# Antibody replacements at the surface of a stress-response A/B barrel protein

The target is a stress-response A/B barrel domain-containing protein from Mycosphaerellaceae, possibly a single domain of it. The site spans a helical surface rich in charged residues, with neighbouring strands and loops.

Target sequence: MTTVRVTAFKVTNDADIDTMLDAYKLLAKENQKHGQRYILDVKAFREIGAQYNQGYNCVAVTQFQSAEDMKFYDEECPAHKKLKETGKGKVGPPLILFGES

Starting antibody Fv: VH: QVQLVQSGAEVKKPGSSVKVSCKASGGTYDDFRVSWVRQAPGQGLEWMGGIDSDWGTTNYAQKFQGRVTITADESTSTAYMELSSLRSEDTAVYYCARRLVKYDDSSGYYKNDGWIWGQGTTVTVSS VL: QSALTQPASVSASPGQSITISCTGTSSDIISRGFVSWYQQHPGKAPKLLIFDDNKRPSGVSHRFSGSKSGNTASLTISGLQAEDEADYYCSSDLLGILAVFGTGTKVTVL

Structure prediction before any mutation:
Amino acid sequence: MTTVRVTAFKVTNDADIDTMLDAYKLLAKENQKHGQRYILDVKAFREIGAQYNQGYNCVAVTQFQSAEDMKFYDEECPAHKKLKETGKGKVGPPLILFGES
Amino acid sequence: QVQLVQSGAEVKKPGSSVKVSCKASGGTYDDFRVSWVRQAPGQGLEWMGGIDSDWGTTNYAQKFQGRVTITADESTSTAYMELSSLRSEDTAVYYCARRLVKYDDSSGYYKNDGWIWGQGTTVTVSS
Amino acid sequence: QSALTQPASVSASPGQSITISCTGTSSDIISRGFVSWYQQHPGKAPKLLIFDDNKRPSGVSHRFSGSKSGNTASLTISGLQAEDEADYYCSSDLLGILAVFGTGTKVTVL
């Protein structure tokens, strides 16, 4: 059973959506725990439905082997910190959902 | 050495509001996540809510939803908790607690060393 | 109505070991959370003893240990000393924010 995390952003300026998508591509390449990649999957996309999105125009889906890896992602992962720094000032508070699948 | 310093004691009338501050000093922080916890006289610890200031995400205990507002000013390393519509049963010591996370040059990772707590702020609600 | 239940009190003699339980009222609150344990002496702020279920912060005695199984977390105090007389609280951390505290346990050293 893995942990799946959905992070939805309200990106203030439309051009910054591509900035966020590129940041998630970098996250996919740079994430490490004990010298090894640990995030099972990283996907991010521009939301295209508009009518139903409540202003959430950029979505990322990340998959972790365990809740412990997601806690490391939140607290200790330099690649995730770099992503947060990239998004600072460009996004409002995200919607963060997670579960098991 | 990192310390959390809270604002001074408050005496308030029923129906008013109180705003307690919590400032981090004495070190570098790489994570600004804060929780607020209160303790009525002779009672246990009661979580009120918290904030992740990196994203501005807040969560409040159901009991306090609608009366509590938690904010943070990352530029001053200060978090705030405001409780409105005060009642006598809101008399308590109010604590902030902050996650202690620092970048560790030797490993290249951030290290989580748990939570540190402020000294507490006594709020007395009395007519 | 805490979501985490602890025994109201535990007592033992110096040198003995005690274990304090912390059980979630919901089946997920302990099993999916990360548990912390706090010691509180009268008039003082809580002091962190254990975080992330079983980790000790710098400066905390190895006499304190934490464990978790299913929906129950446990704090063990070995080699009980007079200064261990205090109140002890568990908490569960979901999403990196302290979210819930146990009912508290008063430890008396006989």

All structures and binding outcomes here are computed, not measured. Antibody residues carry the prefix H: (heavy) or L: (light), and target residues have none. Numbering is sequential along each chain. The starting design serves as the current lead until a mutant scores above it.

## The light-chain loops and CDR-H2

The first mutant combines R to I at position L:32 with L to F at position L:95. L:R32 forms a salt bridge with E100, and L:L95 rests against F98. Predicted affinity is lower. Both new side chains touch F98, and L:F95 also reaches M70 and D74, but this packing may not repay the lost polar contact with E100.

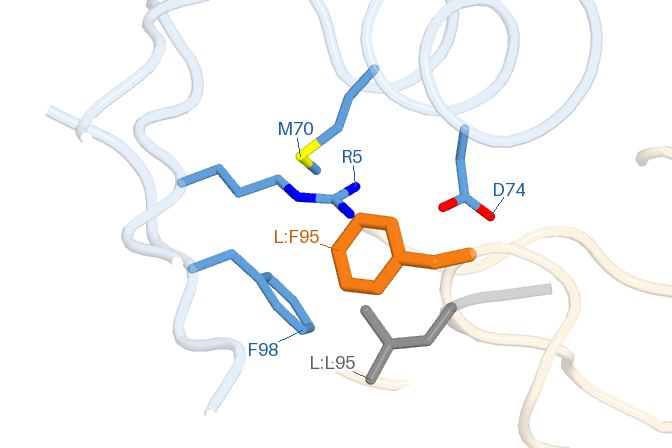
L to F at position L:95 near M70, D74 and F98, with the old side chain gray, the new one orange and target residues blue. Each close-up shows one of several predicted models, with close polar atoms joined by dashes; the text goes by what most predictions agree on, which may be fewer bonds.

Next come G to Y at position H:56 and G to P at position H:108, where the glycines graze P93 and P78, respectively. This mutant scores below the current lead. Neither replacement gains a firm contact, and H:R33 loses its salt bridge with D74. One or both loops may need glycine's backbone freedom.

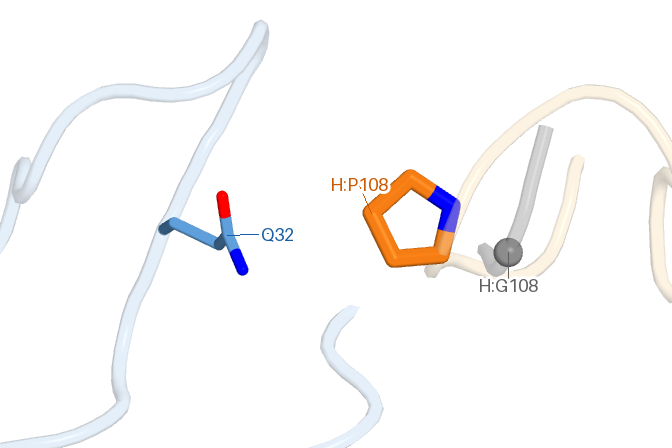
G to P at position H:108, shown with Q32.

T to G at position H:57 accompanies D to E at position L:52. H:T57 brushes P93 and P94, while L:D52 pairs with K71 near E75. The combination is expected to hurt. H:G57 only skims P93. L:E52 loses the salt bridge and lies near both E75 and E76, suggesting added repulsion from the longer acid.

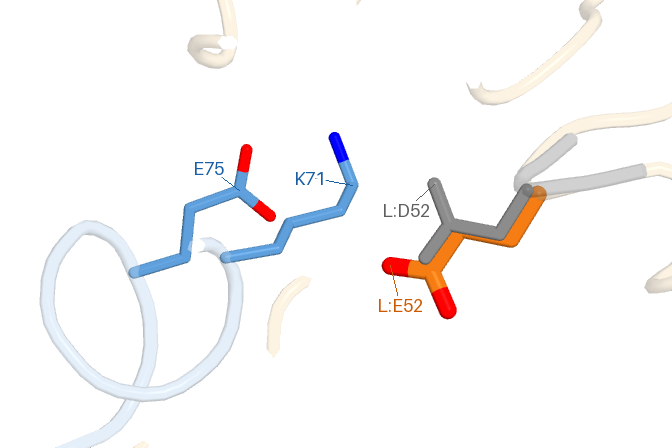
D to E at position L:52, beside K71 and E75.

## CDR-H3 and its neighbours on the helical surface

Another mutant carries R to E at position H:99 and Y to L at position H:109. H:R99 forms a salt bridge with E75. H:Y109 lies against F72 and P78 and hydrogen-bonds to the backbone of H34 and G35. By the model, binding is less likely. H:E99 faces E75 with a like charge, and H:L109 keeps the packing without the hydrogen bonds. These costs apparently outweigh new salt bridges elsewhere.

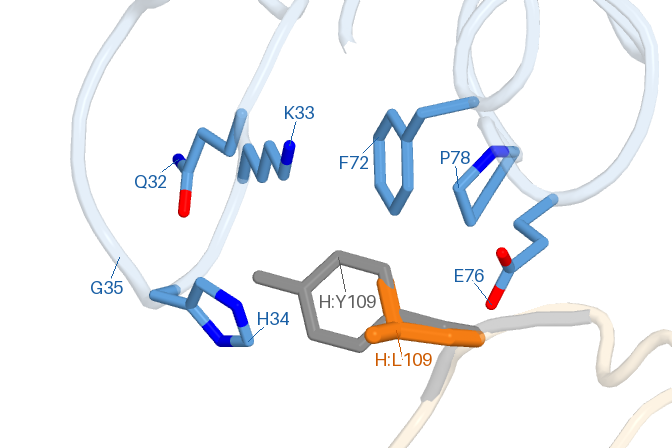
Y to L at position H:109, among H34, G35, F72 and P78.

V to I at position H:101 is paired with L to F at position L:94. The valine scarcely reaches E75, and the leucine has no stable target contact. Predicted affinity is higher, and both replacements enter the current lead. H:I101 sits against E75, and L:F94 against M70 and F98. Larger side chains plausibly fill spare room, though their contributions cannot be separated.

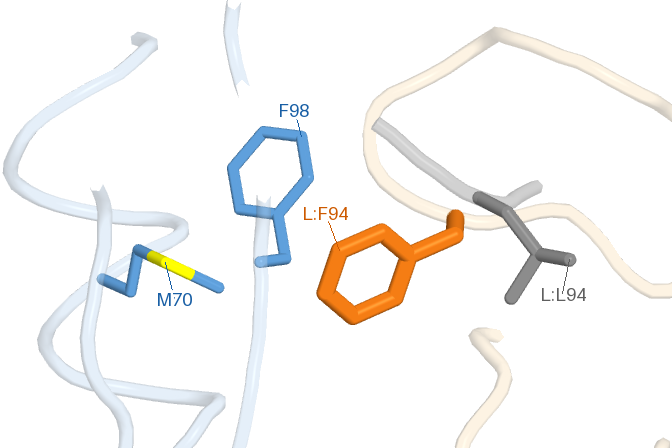
L to F at position L:94, with M70 and F98.

In CDR-L1, R to F at position L:32 joins V to I at position L:35. The arginine pairs with E100, while the valine makes no lasting contact. The mutant scores below the current lead. L:F32 leans on E100 and L:I35 remains unengaged. A likely cost is that phenylalanine offers the carboxylate neither a charge nor a hydrogen bond.

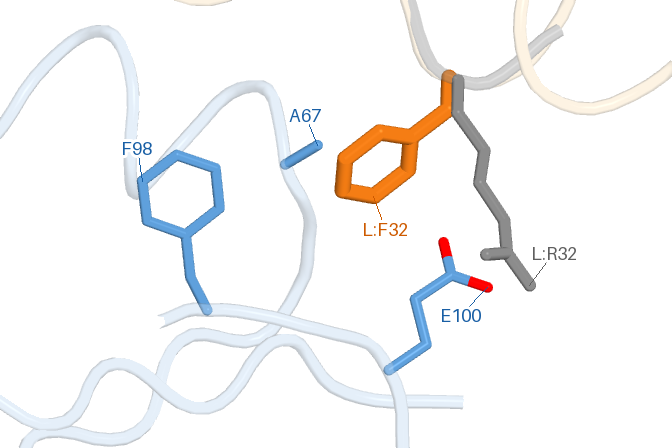
R to F at position L:32, near A67, F98 and E100.

N to A at position H:112 comes with D to W at position L:52. H:N112 hydrogen-bonds to E75 and, through its backbone, to E76, while L:D52 pairs with K71. Predicted affinity is lower. H:A112 retains only the E76 contacts. L:W52 covers K71, E75 and E76 and hydrogen-bonds to E75. Its bulk may suit this charged patch poorly, even though L:D93 takes up a salt bridge with K71.

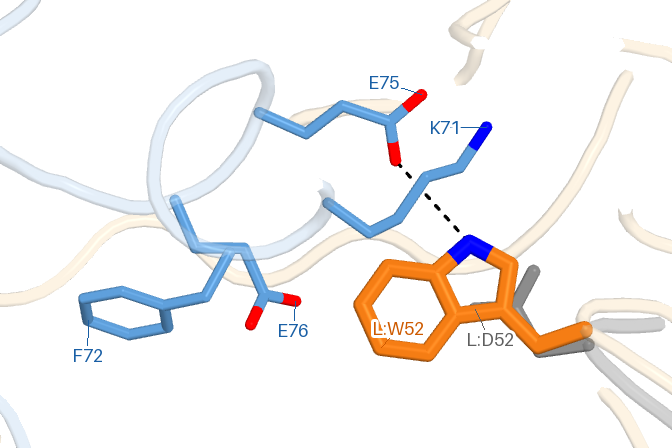
D to W at position L:52, with K71, F72, E75 and E76.

The next replacements are R to N at position H:33 and Y to L at position H:110. H:R33 engages D74, while H:Y110 lies across E76, P78 and K81 with a backbone hydrogen bond to E76. Together they are expected to hurt. H:N33 has no persistent partner and H:L110 merely grazes E76, so both seem too short to sustain the original contacts.

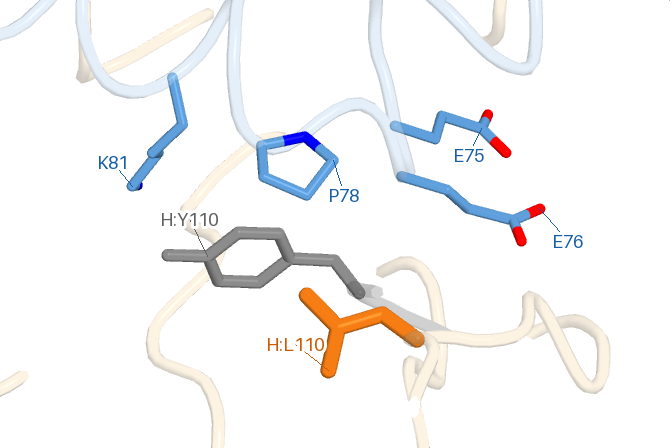
Y to L at position H:110, near E76, P78 and K81.

Y to R at position H:109 is combined with K to R at position H:111. The tyrosine contacts H34, G35, F72 and P78, and the lysine brushes E76. The model finds this mutant less likely to bind. H:R109 only skims H34, and H:R111 holds no contact. Losing the tyrosine's packing and hydrogen bonds is a plausible cause.

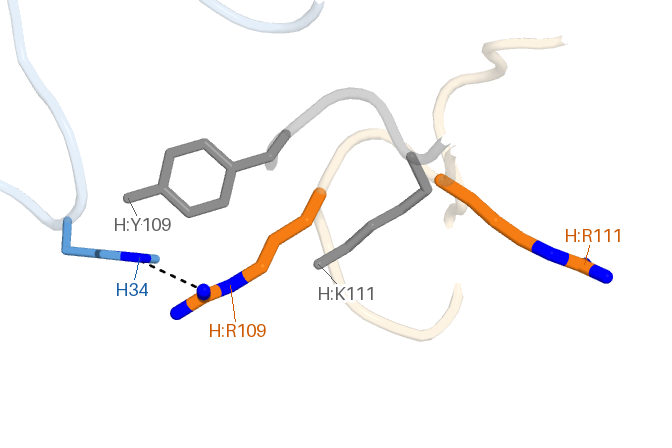
Y to R at position H:109 and K to R at position H:111 near H34, with the old binder overlaid on the new pose.

G to L at position H:56, which lightly touches P93, accompanies N to D at position H:112, which hydrogen-bonds to E75 and E76. Predicted affinity is far lower. H:L56 gains nothing, while H:D112 loses those bonds and places a negative charge beside E75. The pose shifts, and H:Y109 loses its hydrogen bonds. Repulsion may drive the disruption, although removing the glycine could contribute.

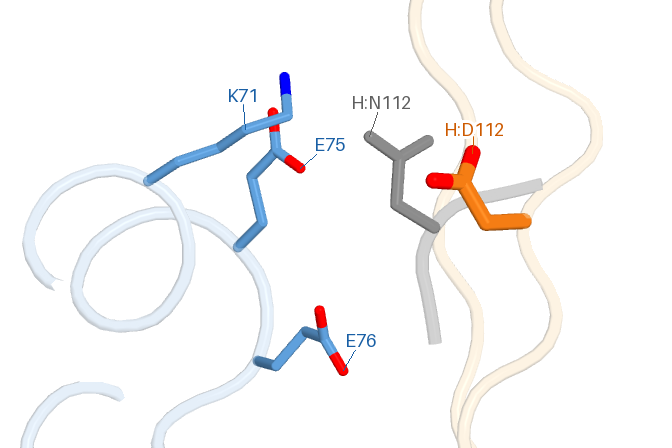
N to D at position H:112, beside K71, E75 and E76.

N to S at position H:112 and R to Y at position L:32 follow. The asparagine engages E75 and E76, and the arginine E100. This mutant scores above the current lead and replaces it. L:Y32 lies against A67, F98 and E100 and hydrogen-bonds to E100, a blend of packing and polarity that isoleucine and phenylalanine cannot supply. H:S112 has no stable contact, but H:K111 now pairs with E76 and H:D31 with K81. Either replacement could underlie the gain.

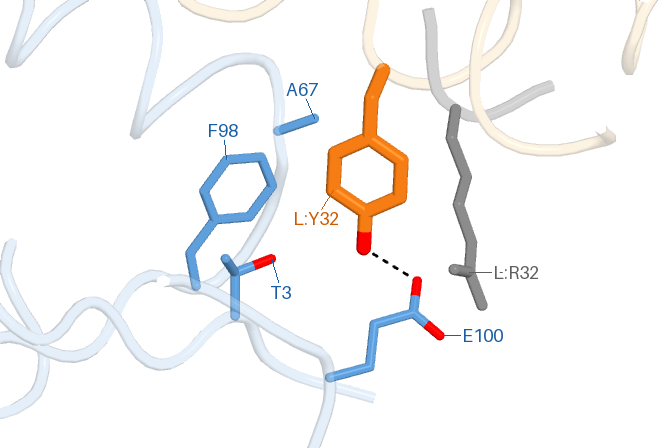
R to Y at position L:32, with T3, A67, F98 and E100.

## The hydrophobic patches and the charged surface between them

W to Y at position H:55 is paired with I to A at position H:101. The tryptophan nestles among F9, L83, K84, G87, V91 and P94, and the isoleucine meets E75. The pair is expected to hurt substantially. H:Y55 no longer reaches L83 or G87, and H:A101 loses E75, suggesting that the smaller residues underfill the interface.

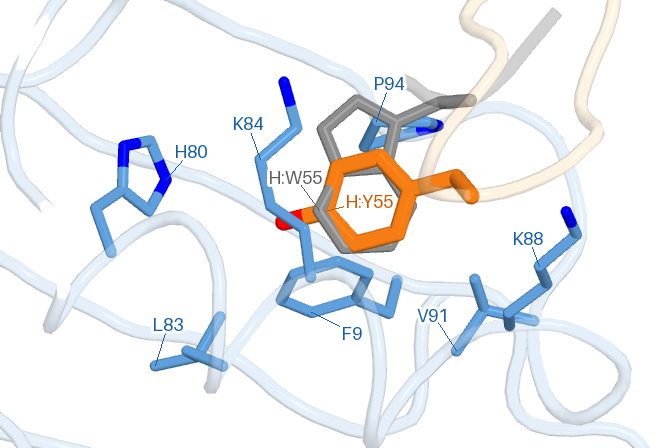
W to Y at position H:55, among F9, L83, K84, V91 and P94.

In CDR-L3, D to Y at position L:93 joins L to R at position L:98. The aspartate grazes K71, and the leucine has no regular partner. Predicted affinity is higher, so both replacements are kept. L:Y93 only brushes E75, as L:R98 does I96 and F98, which explains little. The benefit may be indirect, since L:Y32 gains packing against T3 and L:F34 against E75.

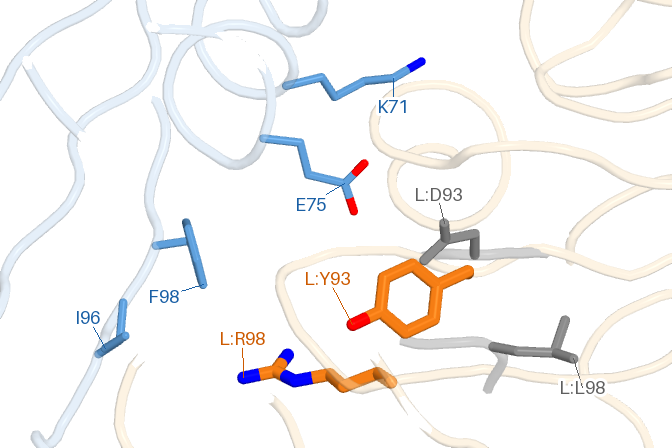
D to Y at position L:93 and L to R at position L:98, with K71, E75, I96 and F98.

R to G at position H:33 comes with Y to W at position H:110. In the current lead, H:R33 pairs with E75, and H:Y110 spans E76, P78 and K81. This mutant is far less likely to bind, by the model. H:G33 makes no steady contact, H:W110 misses P78, and H:D31 loses its salt bridge with K81. Lost charge pairing probably contributes.

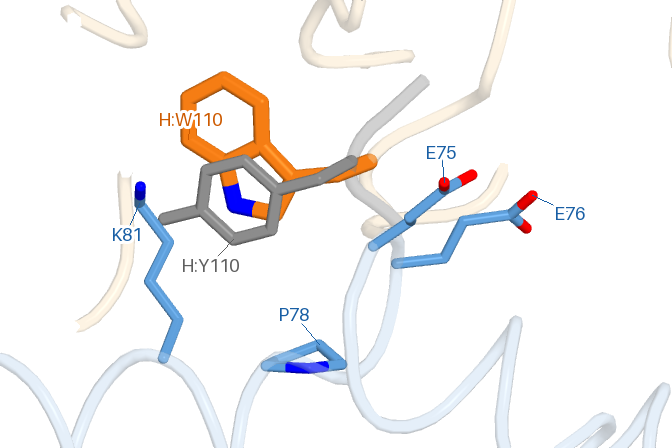
Y to W at position H:110, near E75, E76, P78 and K81.

T to V at position H:57 accompanies G to S at position L:33. The threonine skims P93 and P94, and the glycine backbone hydrogen-bonds to K71. The mutant scores below the current lead. H:V57 settles against both prolines, but L:S33 loses K71, and the adjacent L:Y32 and L:F34 also shed contacts. A disturbed CDR-L1 may outweigh the added packing.

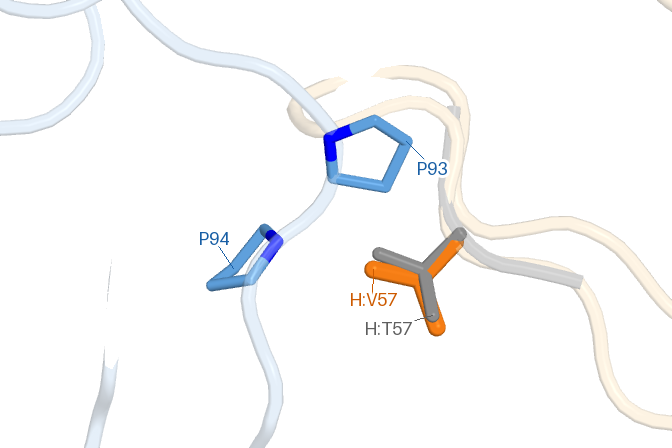
T to V at position H:57, beside P93 and P94.

## The whole interface

The best design scores far above the start and carries H:I101, H:S112, L:Y32, L:Y93, L:F94 and L:R98. Its interface is predicted with confidence, although L:F94 is no longer among its main contacts.

Final sequence: VH: QVQLVQSGAEVKKPGSSVKVSCKASGGTYDDFRVSWVRQAPGQGLEWMGGIDSDWGTTNYAQKFQGRVTITADESTSTAYMELSSLRSEDTAVYYCARRLIKYDDSSGYYKSDGWIWGQGTTVTVSS VL: QSALTQPASVSASPGQSITISCTGTSSDIISYGFVSWYQQHPGKAPKLLIFDDNKRPSGVSHRFSGSKSGNTASLTISGLQAEDEADYYCSSYFLGIRAVFGTGTKVTVL

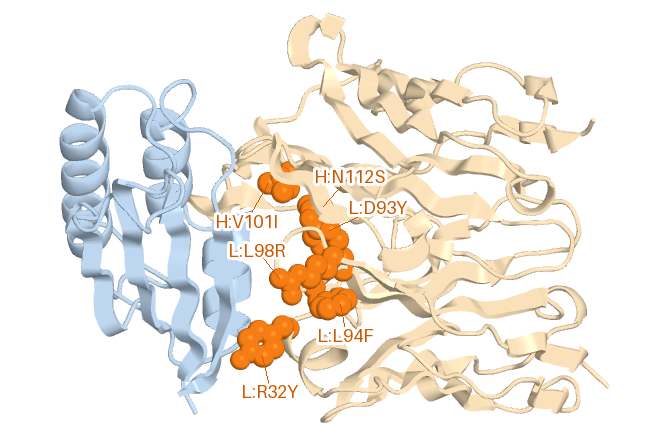
The final complex, with the target pale blue, the binder pale orange and side chains that differ from the start as orange spheres.

Because replacements come in pairs, preferences at single positions remain inferences. The predictions favor aromatic anchors: tryptophan at H:55 against F9, L83 and V91, tyrosines at H:109 and H:110 around P78, and a tyrosine at L:32 that both packs and hydrogen-bonds to E100. They also favor complementary charges, with H:R33, H:R99 and H:K111 facing E75 and E76, and H:D31, H:D54, H:E74 and L:D53 facing K81, K84, K88 and K71, respectively. H:I101, L:F34 and L:L95 add nonpolar packing.

The predictions disfavor acids at H:99 or H:112, larger side chains at L:52, smaller anchors, and replacement of the glycines at H:56, H:108 and L:33. Extra packing is generally not expected to help when it leaves a charged target residue without its polar partner.